The target is a TPR repeat-containing protein from Roseobacteraceae, possibly a single domain of it.

Target sequence: MIFAKANEPQEHIANALNENAVHLKAMGQYAEAEKLFRQALDINRATIGEAHPNYAIGLNNLAMVVKAQVRLDEAETLLRQALDITRATIGDGHPDYAIRLNNLAGVVKAQGRLDEAEPLFRQALDIDRATIGEAHPDYAIRLNNLAGVIQAQGRLAEAETLFRQALDIDRATIGDGHPDYATHLHNLAVLLVKLDRPEEARPMFVQALAIFQAILPADHPNIAGVENHIANLPPAAN

Starting nanobody (VHH), with residues numbered sequentially along the chain: QVQLVESGGGLVQAGGSLRLSCAASGSSKSINNMGWYRQAPGKQRELVAAIDKGDVTYYADSVKGRFTLSRDNAKNTVYLQMNSLKPEDTAVYYCNVGSGGNYWGQGTQVTVSS

Folding the sequences together gives this model.
Amino acid sequence: MIFAKANEPQEHIANALNENAVHLKAMGQYAEAEKLFRQALDINRATIGEAHPNYAIGLNNLAMVVKAQVRLDEAETLLRQALDITRATIGDGHPDYAIRLNNLAGVVKAQGRLDEAEPLFRQALDIDRATIGEAHPDYAIRLNNLAGVIQAQGRLAEAETLFRQALDIDRATIGDGHPDYATHLHNLAVLLVKLDRPEEARPMFVQALAIFQAILPADHPNIAGVENHIANLPPAAN
Amino acid sequence: QVQLVESGGGLVQAGGSLRLSCAASGSSKSINNMGWYRQAPGKQRELVAAIDKGDVTYYADSVKGRFTLSRDNAKNTVYLQMNSLKPEDTAVYYCNVGSGGNYWGQGTQVTVSS
């Protein structure tokens, strides 16, 4: 595959736009982030073309902001394009392909197409196992995401096993103070409430809240989400 | 803006007790969500205990049953009662508070001798 000729000043502008958009997305400012991702994507199309792995990264980033705004059909179209370009350029055994599959599966799950989402999550997991290995934090992310679709299908015991496997990897790699650990812990706590085990879930929510509070802005959606789950817990047992 | 002052650290023999406090000043808002962290030399900072605005608590496995959080809303202060202290509890202890922002204290040293 021959990639576009050097146009380094415009590529520096596209990179800066992407970095700013990532920060805006992290702050929950999705419409502003989308605007910048689209500008970067336009620059990349004009410089490196659409048959380039960096164009697929641009499509992926745009899709995730579009998904956050609940435009799921558009997000799916963008992610399928990114998946096709990634396969055609760097192959379907590359960890970036697993990222595209994982994100596509998340959109398909959000559309309620759970039976279609599960194989996509499992394929991403298989690629990661074969490339980055099972002791990598990204493998924990894949396990957590698979557990989410398994939970949505009502297979709650299997979901608990997957969530706990993800947490074990996190503790061994990124530690129990990392925001990814807090996210995965929060998801397990939500499942435990569905399993009628709220007393086990209570300290997990408080731990996740403390971790998020230590590193995120006070108005971050993750903090509000955990606080809402705590507020909706059944009364504590005497 | 909120300023946090940790106090109550010191040197204690193994098996002894200390009570740490985290007092907030410079804000009209009470302490709602609070975490105690510790950092031993050469180690990463770790969450030890946390309490939310509804008094739901979390304790790390290493301290569960030995450490107890409590709150005095009139003094805008949260306490960490540390009993049965072990040498591995030796660390600088920091409080972190979410109250319209993310605030950290400067730390208080706890040293547990064998």

Every structure and binding effect described here is computed, and none is measured.

## Step 1: A50 and N102

What would you expect if the binder took A50→S in CDR2 and N102→V in CDR3?

Result: Expect weaker binding, likely. Serine adds a hydroxyl, while valine replaces a polar amide with a small branched hydrocarbon. Neither the starting design nor the variant settles reliably on the target, so there are no contacts to explain the drop. The starting design remains the current lead.

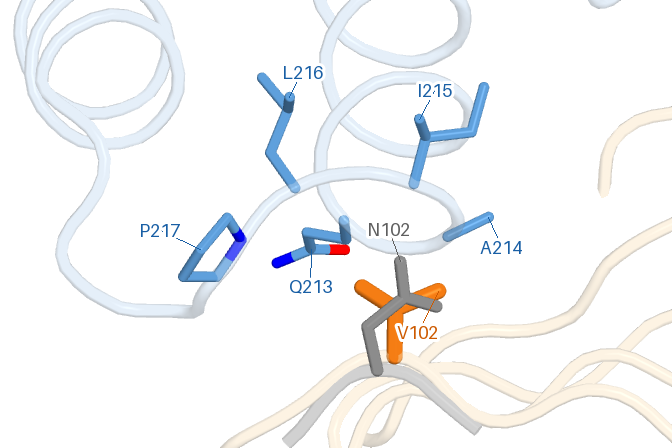
N102→V near target residues Q213 to P217, with the old binder laid onto the new pose, the old side chain gray, the new one orange and target residues blue. Here and below, any dashes link polar atoms that lie close in one sampled model; a bond that most other predictions lack is treated as absent in the text.

## Step 2: T57 and G100

What's the likely effect of T57→R in CDR2 together with G100→T in CDR3?

Result: Likely a loss in binding. The pair adds a positive charge to one loop and removes a flexible glycine from the other. The binder's placement stays uncertain, and neither substitution can be singled out.

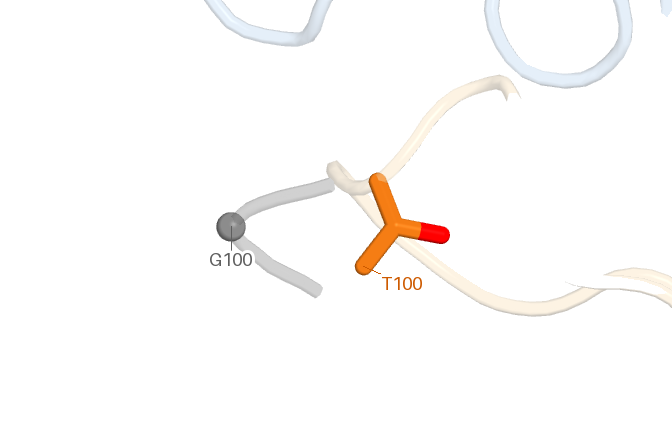
G100→T, with no target residue close enough to be drawn.

## Step 3: I51 and Y58

How does a variant with I51→T and Y58→R, both in CDR2, stack up against the current lead?

Result: Behind it in predicted binding. Both substitutions trade hydrophobic surface for polar or charged groups, but without a dependable model of the complex we cannot say whether that is the cause.

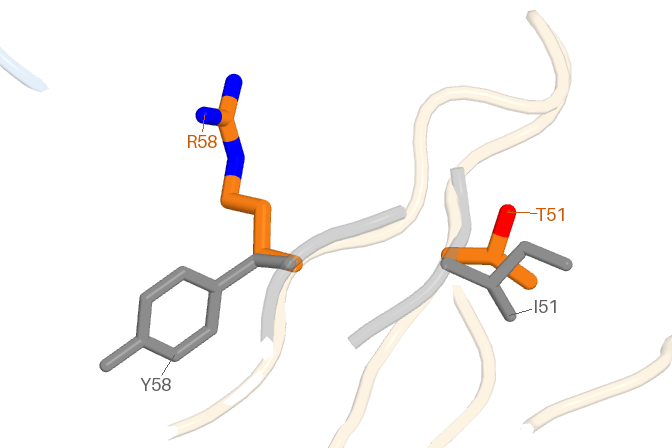
Y58→R and I51→T, with no target residue close enough to be drawn.

## Step 4: T57 and Y58

Is binding preserved with T57→S and Y58→Q in CDR2?

Result: No, it is predicted to be reduced. Serine lacks threonine's methyl group, and glutamine puts a flexible amide in place of a ring. Again, no trustworthy contacts emerge.

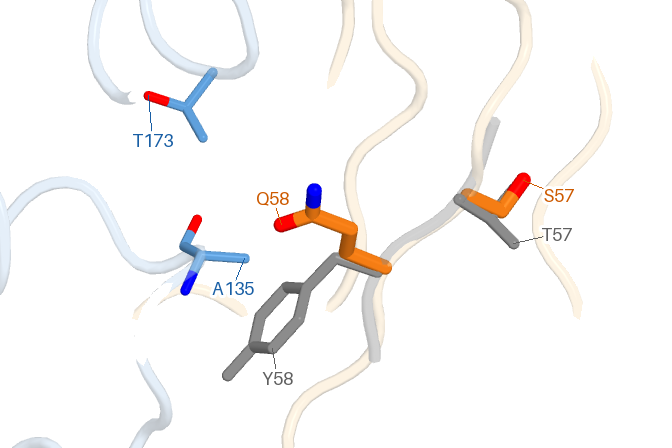
Y58→Q and T57→S, with target residues A135 and T173.

## Step 5: Y58

What would you expect from Y58→N alone?

Result: Expect weaker binding, likely, and still no settled position on the target. Arginine, glutamine and asparagine at binder position 58 have now all appeared in poorer designs, and this step isolates the position. The aromatic ring may be worth keeping.

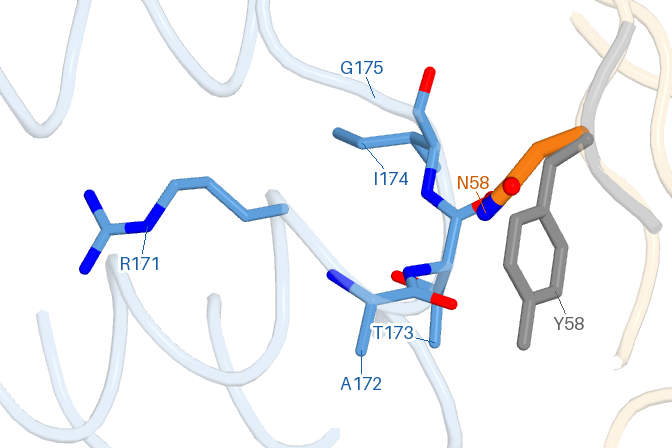
Y58→N, with target residues R171 to G175.

## Step 6: N33 and Y58

What's the likely effect of N33→Q in CDR1 combined with Y58→F in CDR2?

Result: Likely a gain in binding, and the model now places the binder with confidence. Binder Q33 hydrogen-bonds to the backbone of target V206 and rests against V206 and L209. Binder F58 lies against V206 and Q207 on the same target helix.

Glutamine reaches one carbon farther than asparagine, which may bring its amide within range. Phenylalanine keeps the ring but drops the hydroxyl, plausibly suiting the nonpolar surface of target V206. The credit belongs to the pair, and both are carried forward in the current lead.

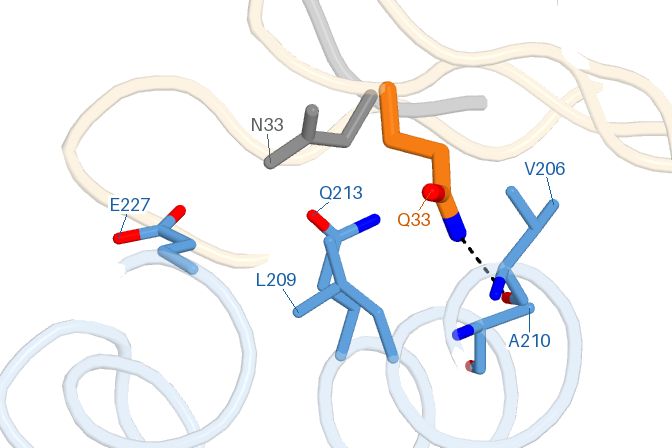
N33→Q, with target residues V206, L209, A210, Q213 and E227.

## Step 7: G101

How does G101→W in CDR3 compare with the current lead?

Result: It falls behind in predicted binding. Binder G101 only grazes target A218, and with tryptophan there the docking becomes uncertain. The large, rigid ring may be hard to accommodate beside this target loop.

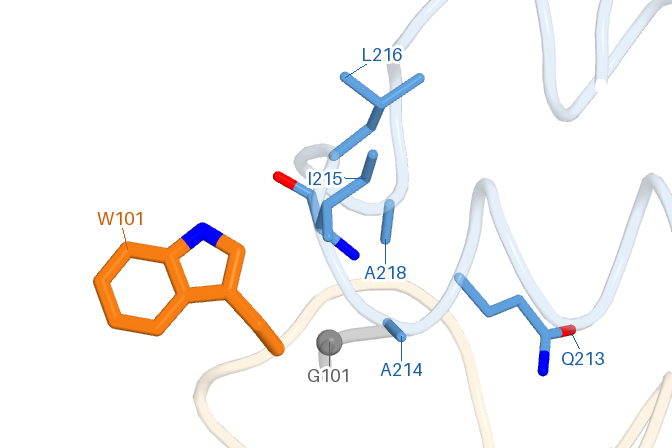
G101→W laid onto the earlier design's pose, with target residues Q213 to L216 and A218.

## Step 8: Q33

Is binding preserved with Q33→F in CDR1?

Result: No, it is predicted to fall sharply. Binder Q33 both packs against target V206 and L209 and hydrogen-bonds to the V206 backbone. Phenylalanine is bulkier and its side chain cannot make that bond, either of which could explain why the binder loses its defined position.

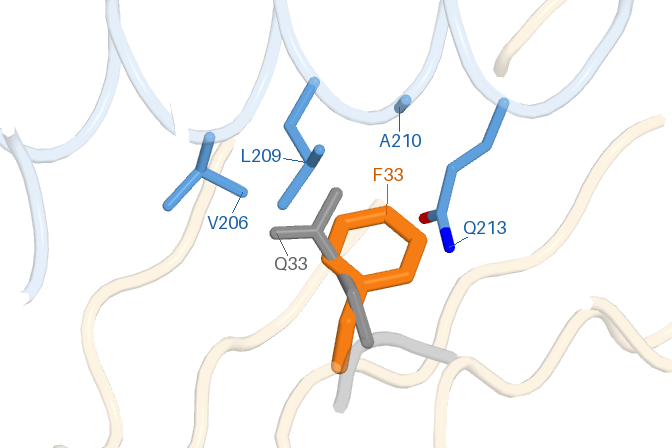
Q33→F, with target residues V206, L209, A210 and Q213.

## Step 9: G100

What would you expect from G100→M in CDR3?

Result: Expect weaker binding, likely. Binder G100 just brushes target A218, and the methionine variant has no reliable placement. Threonine here was also part of a poorer design in step 2, so the loop may need glycine's small size or backbone freedom.

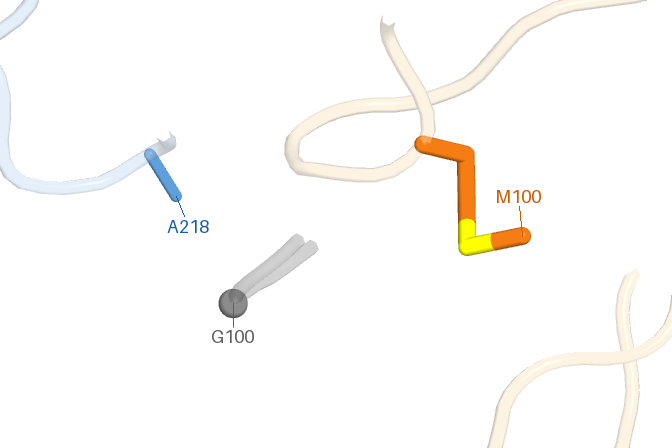
G100→M laid onto the earlier design's pose, with target residue A218.

## Step 10: N102

What's the likely effect of N102→F in CDR3?

Result: Likely a large gain in binding. Binder N102 hydrogen-bonds to the backbone of target Q213. Phenylalanine gives up that bond and instead packs against target Q213, A218 and I223. Elsewhere, the backbone of binder Q33 gains a hydrogen bond to target Q213 and binder V56 meets target P203, although binder D61 comes close to the like-charged target D176.

A broad ring covering this largely nonpolar patch seems to be worth more than the lost bond. Valine in step 1 brought no such benefit, but it is smaller and came with another substitution in a different background. F102 joins the current lead.

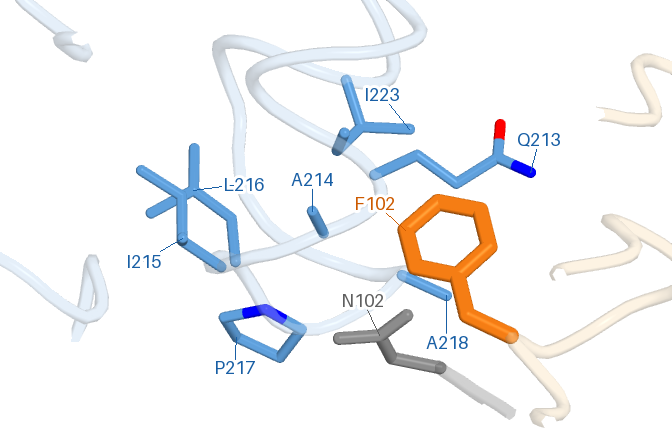
N102→F, with target residues Q213 to A218 and I223.

## Step 11: V56

How does V56→D in CDR2 stack up against the current lead?

Result: Far behind it in predicted binding. Binder V56 sits against target R202, P203 and V206. Aspartate could in principle pair with the arginine, yet the model no longer finds a convincing complex. Losing nonpolar contact may contribute, as may adding a negative charge to a loop that already carries binder D52.

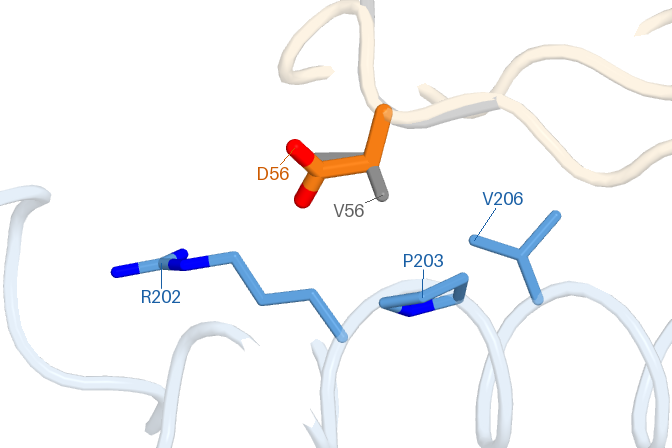
V56→D laid onto the earlier design's pose, with target residues R202, P203 and V206.

## Step 12: N32 and V56

Is binding preserved when N32→R in CDR1 accompanies V56→D?

Result: No, it is predicted to be reduced, though less severely than with V56→D alone. Binder N32 has no consistent contact, whereas R32 forms a salt bridge with target E227. Binder D56 lies against target R202 and forms a salt bridge with it, but gives up valine's contacts with P203 and V206.

Binder Q33 also loses its packing on target V206, and framework Y37 its packing on target A210, while binder D61 moves clear of target D176. The salt bridges apparently do not repay the lost packing, and the current lead keeps N32 and V56.

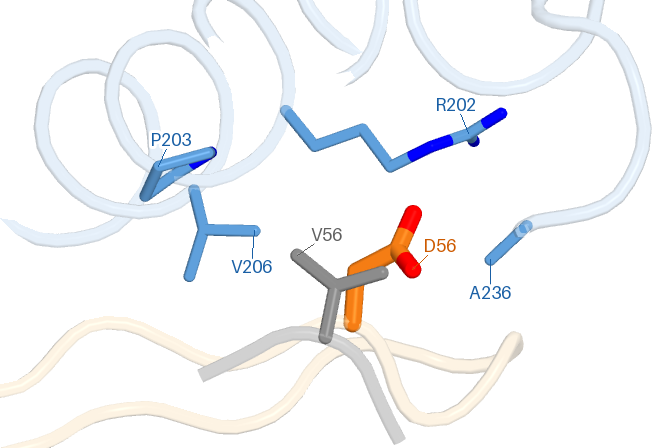
V56→D, with target residues R202, P203, V206 and A236.

## Step 13: G54

What would you expect from G54→R in CDR2?

Result: Expect much weaker binding, likely. Binder G54 makes no lasting contact and the arginine variant cannot be placed reliably, so contacts do not explain the loss. Glycine may support the turn of the loop, or arginine may sit poorly near the positive target R202.

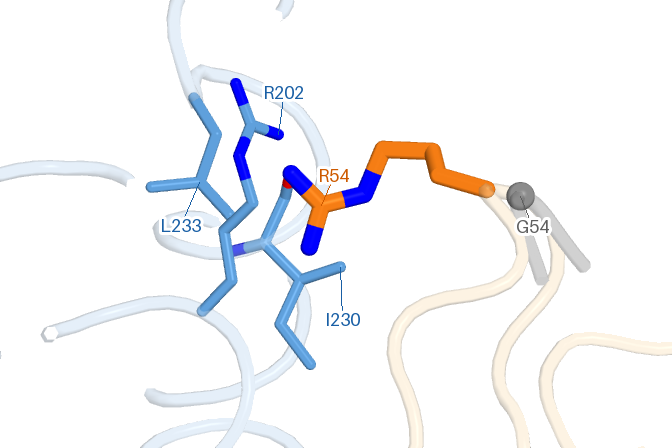
G54→R laid onto the earlier design's pose, with target residues R202, I230 and L233.

## Step 14: D52 and V56

What's the likely effect of pairing D52→S with V56→D in CDR2?

Result: Likely a gain in binding. Binder D52 packs against target V206, whereas the smaller S52 only skims V206 and I230. Binder D56 again trades valine's broader packing for contact and a salt bridge with target R202. Binder F58 now extends onto target P203, binder Y37 loses its packing on target A210, and binder D61 leaves the vicinity of target D176.

This variant differs from that of step 11 only at position 52, so serine is what makes D56 worthwhile here. Plausibly the loop does best with its negative charge moved away from nonpolar V206 and toward R202. D52→S is not tried alone, and both substitutions enter the current lead.

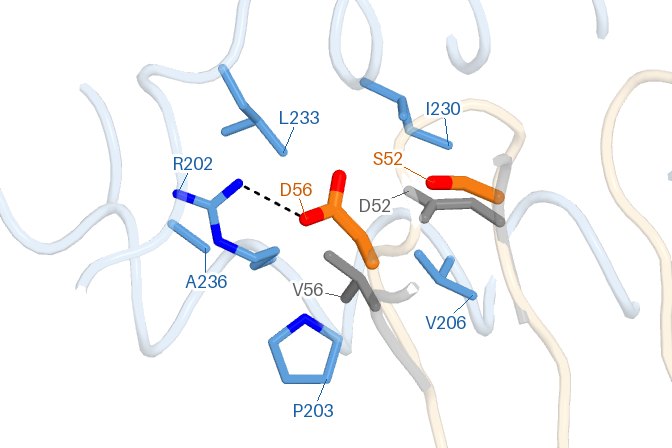
V56→D and D52→S, with target residues R202, P203, V206, I230, L233 and A236.

## Step 15: Q33

How does Q33→W in CDR1 fare against the current lead?

Result: Far behind it in predicted binding. Binder Q33 hydrogen-bonds to the backbone of target V206, touches L209 and uses its own backbone to bond with Q213. With tryptophan, no dependable arrangement remains. Taken with phenylalanine in step 8, this suggests that the site suits a slender polar side chain and has little room for a ring.

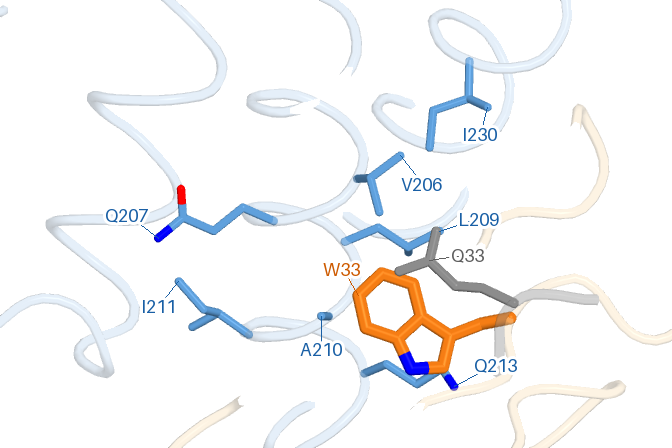
Q33→W laid onto the earlier design's pose, with target residues including V206, L209, A210 and Q213.

## Step 16: G98

Is binding preserved with G98→R in CDR3?

Result: Yes, it is essentially preserved in the prediction. Binder G98 makes only glancing contact with target Q213. Arginine hydrogen-bonds to the backbone of target A218 and lies against E227, forming a salt bridge with it. Binder Q33 also gains packing and a further hydrogen bond with target Q213.

The added contacts bring no clear benefit, perhaps because ordering a long side chain and stripping water from charges both carry a cost. The current lead keeps G98.

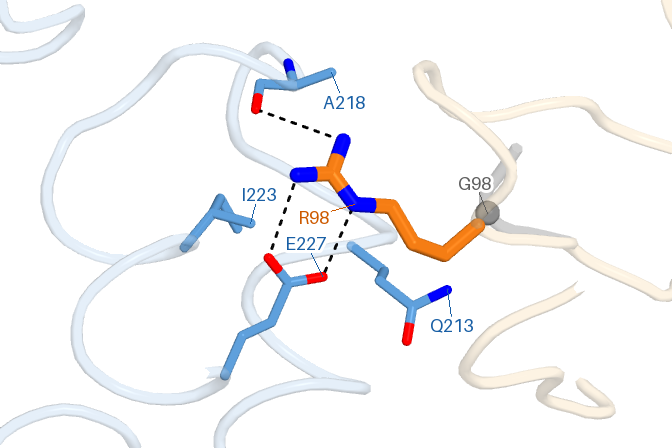
G98→R, with target residues Q213, A218, I223 and E227.

## Step 17: G101 and F102

What would you expect from G101→K together with F102→Y in CDR3?

Result: Expect roughly unchanged binding. Binder K101, like glycine, only grazes target A218, and its flexibility may let it fit where tryptophan seemed not to. In the current lead, binder F102 covers target Q213, L216, P217, A218 and I223. Tyrosine keeps Q213, A218 and I223, while binder F58 loses touch with target P203. The retained ring probably preserves the packing that matters most, but neither substitution is adopted.

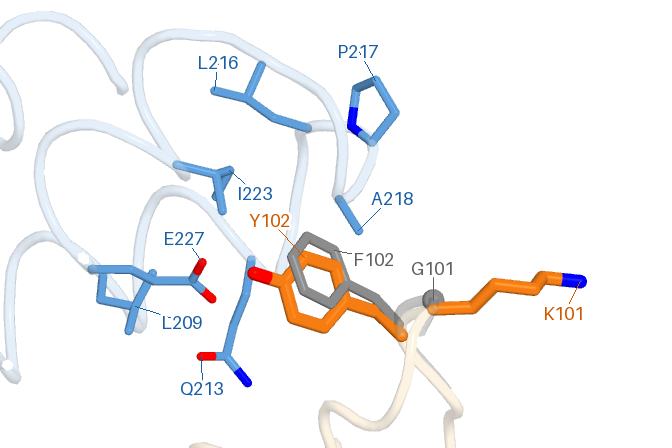
F102→Y and G101→K, with target residues L209, Q213, L216 to A218, I223 and E227.

## What this target wants

The best design overall comes from step 14 and carries N33→Q, D52→S, V56→D, Y58→F and N102→F. It is predicted to bind far better than the start, with a confidently modelled interface.

Final sequence: QVQLVESGGGLVQAGGSLRLSCAASGSSKSINQMGWYRQAPGKQRELVAAISKGDDTFYADSVKGRFTLSRDNAKNTVYLQMNSLKPEDTAVYYCNVGSGGFYWGQGTQVTVSS

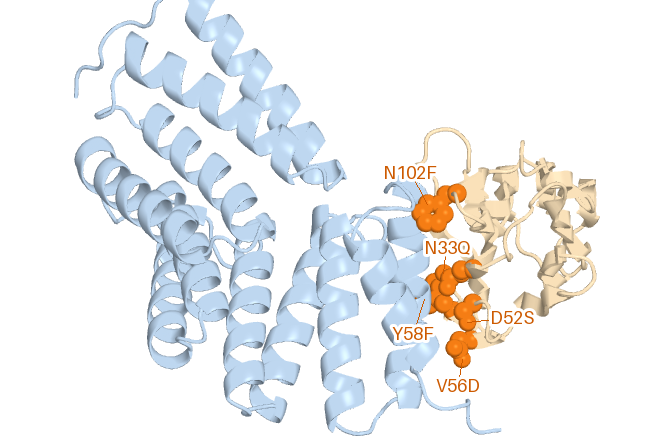
The whole final complex, with the target pale blue, the binder pale orange and the side chains that differ from the start as orange spheres.

The predictions favor a binder that lies along the target helix from R202 to A214 and covers the loop that follows. At binder position 102 they favor an aromatic ring against that loop and target I223, the clearest gain from a single substitution. They favor phenylalanine at 58 over target P203, V206 and Q207, and glutamine at 33 to hydrogen-bond with the V206 backbone. Aspartate at 56 pairs with target R202, but comes out ahead only alongside serine at 52.

Unchanged binder residues complete the modelled interface. In the framework, Y37 hydrogen-bonds to the backbone of target A210 and touches A214, L47 rests on Q207 and A210, and W104 meets A214. In CDR3, N96 hydrogen-bonds to target Q213.

The predictions disfavor rings at binder position 33, polar or charged replacements for the ring at 58, and aspartate at both 52 and 56. They favor keeping glycine at 54 and 100 and avoiding tryptophan at 101. Neither design with a salt bridge to target E227 overtakes the current lead of its step, so extra contacts alone are no assurance of stronger predicted binding.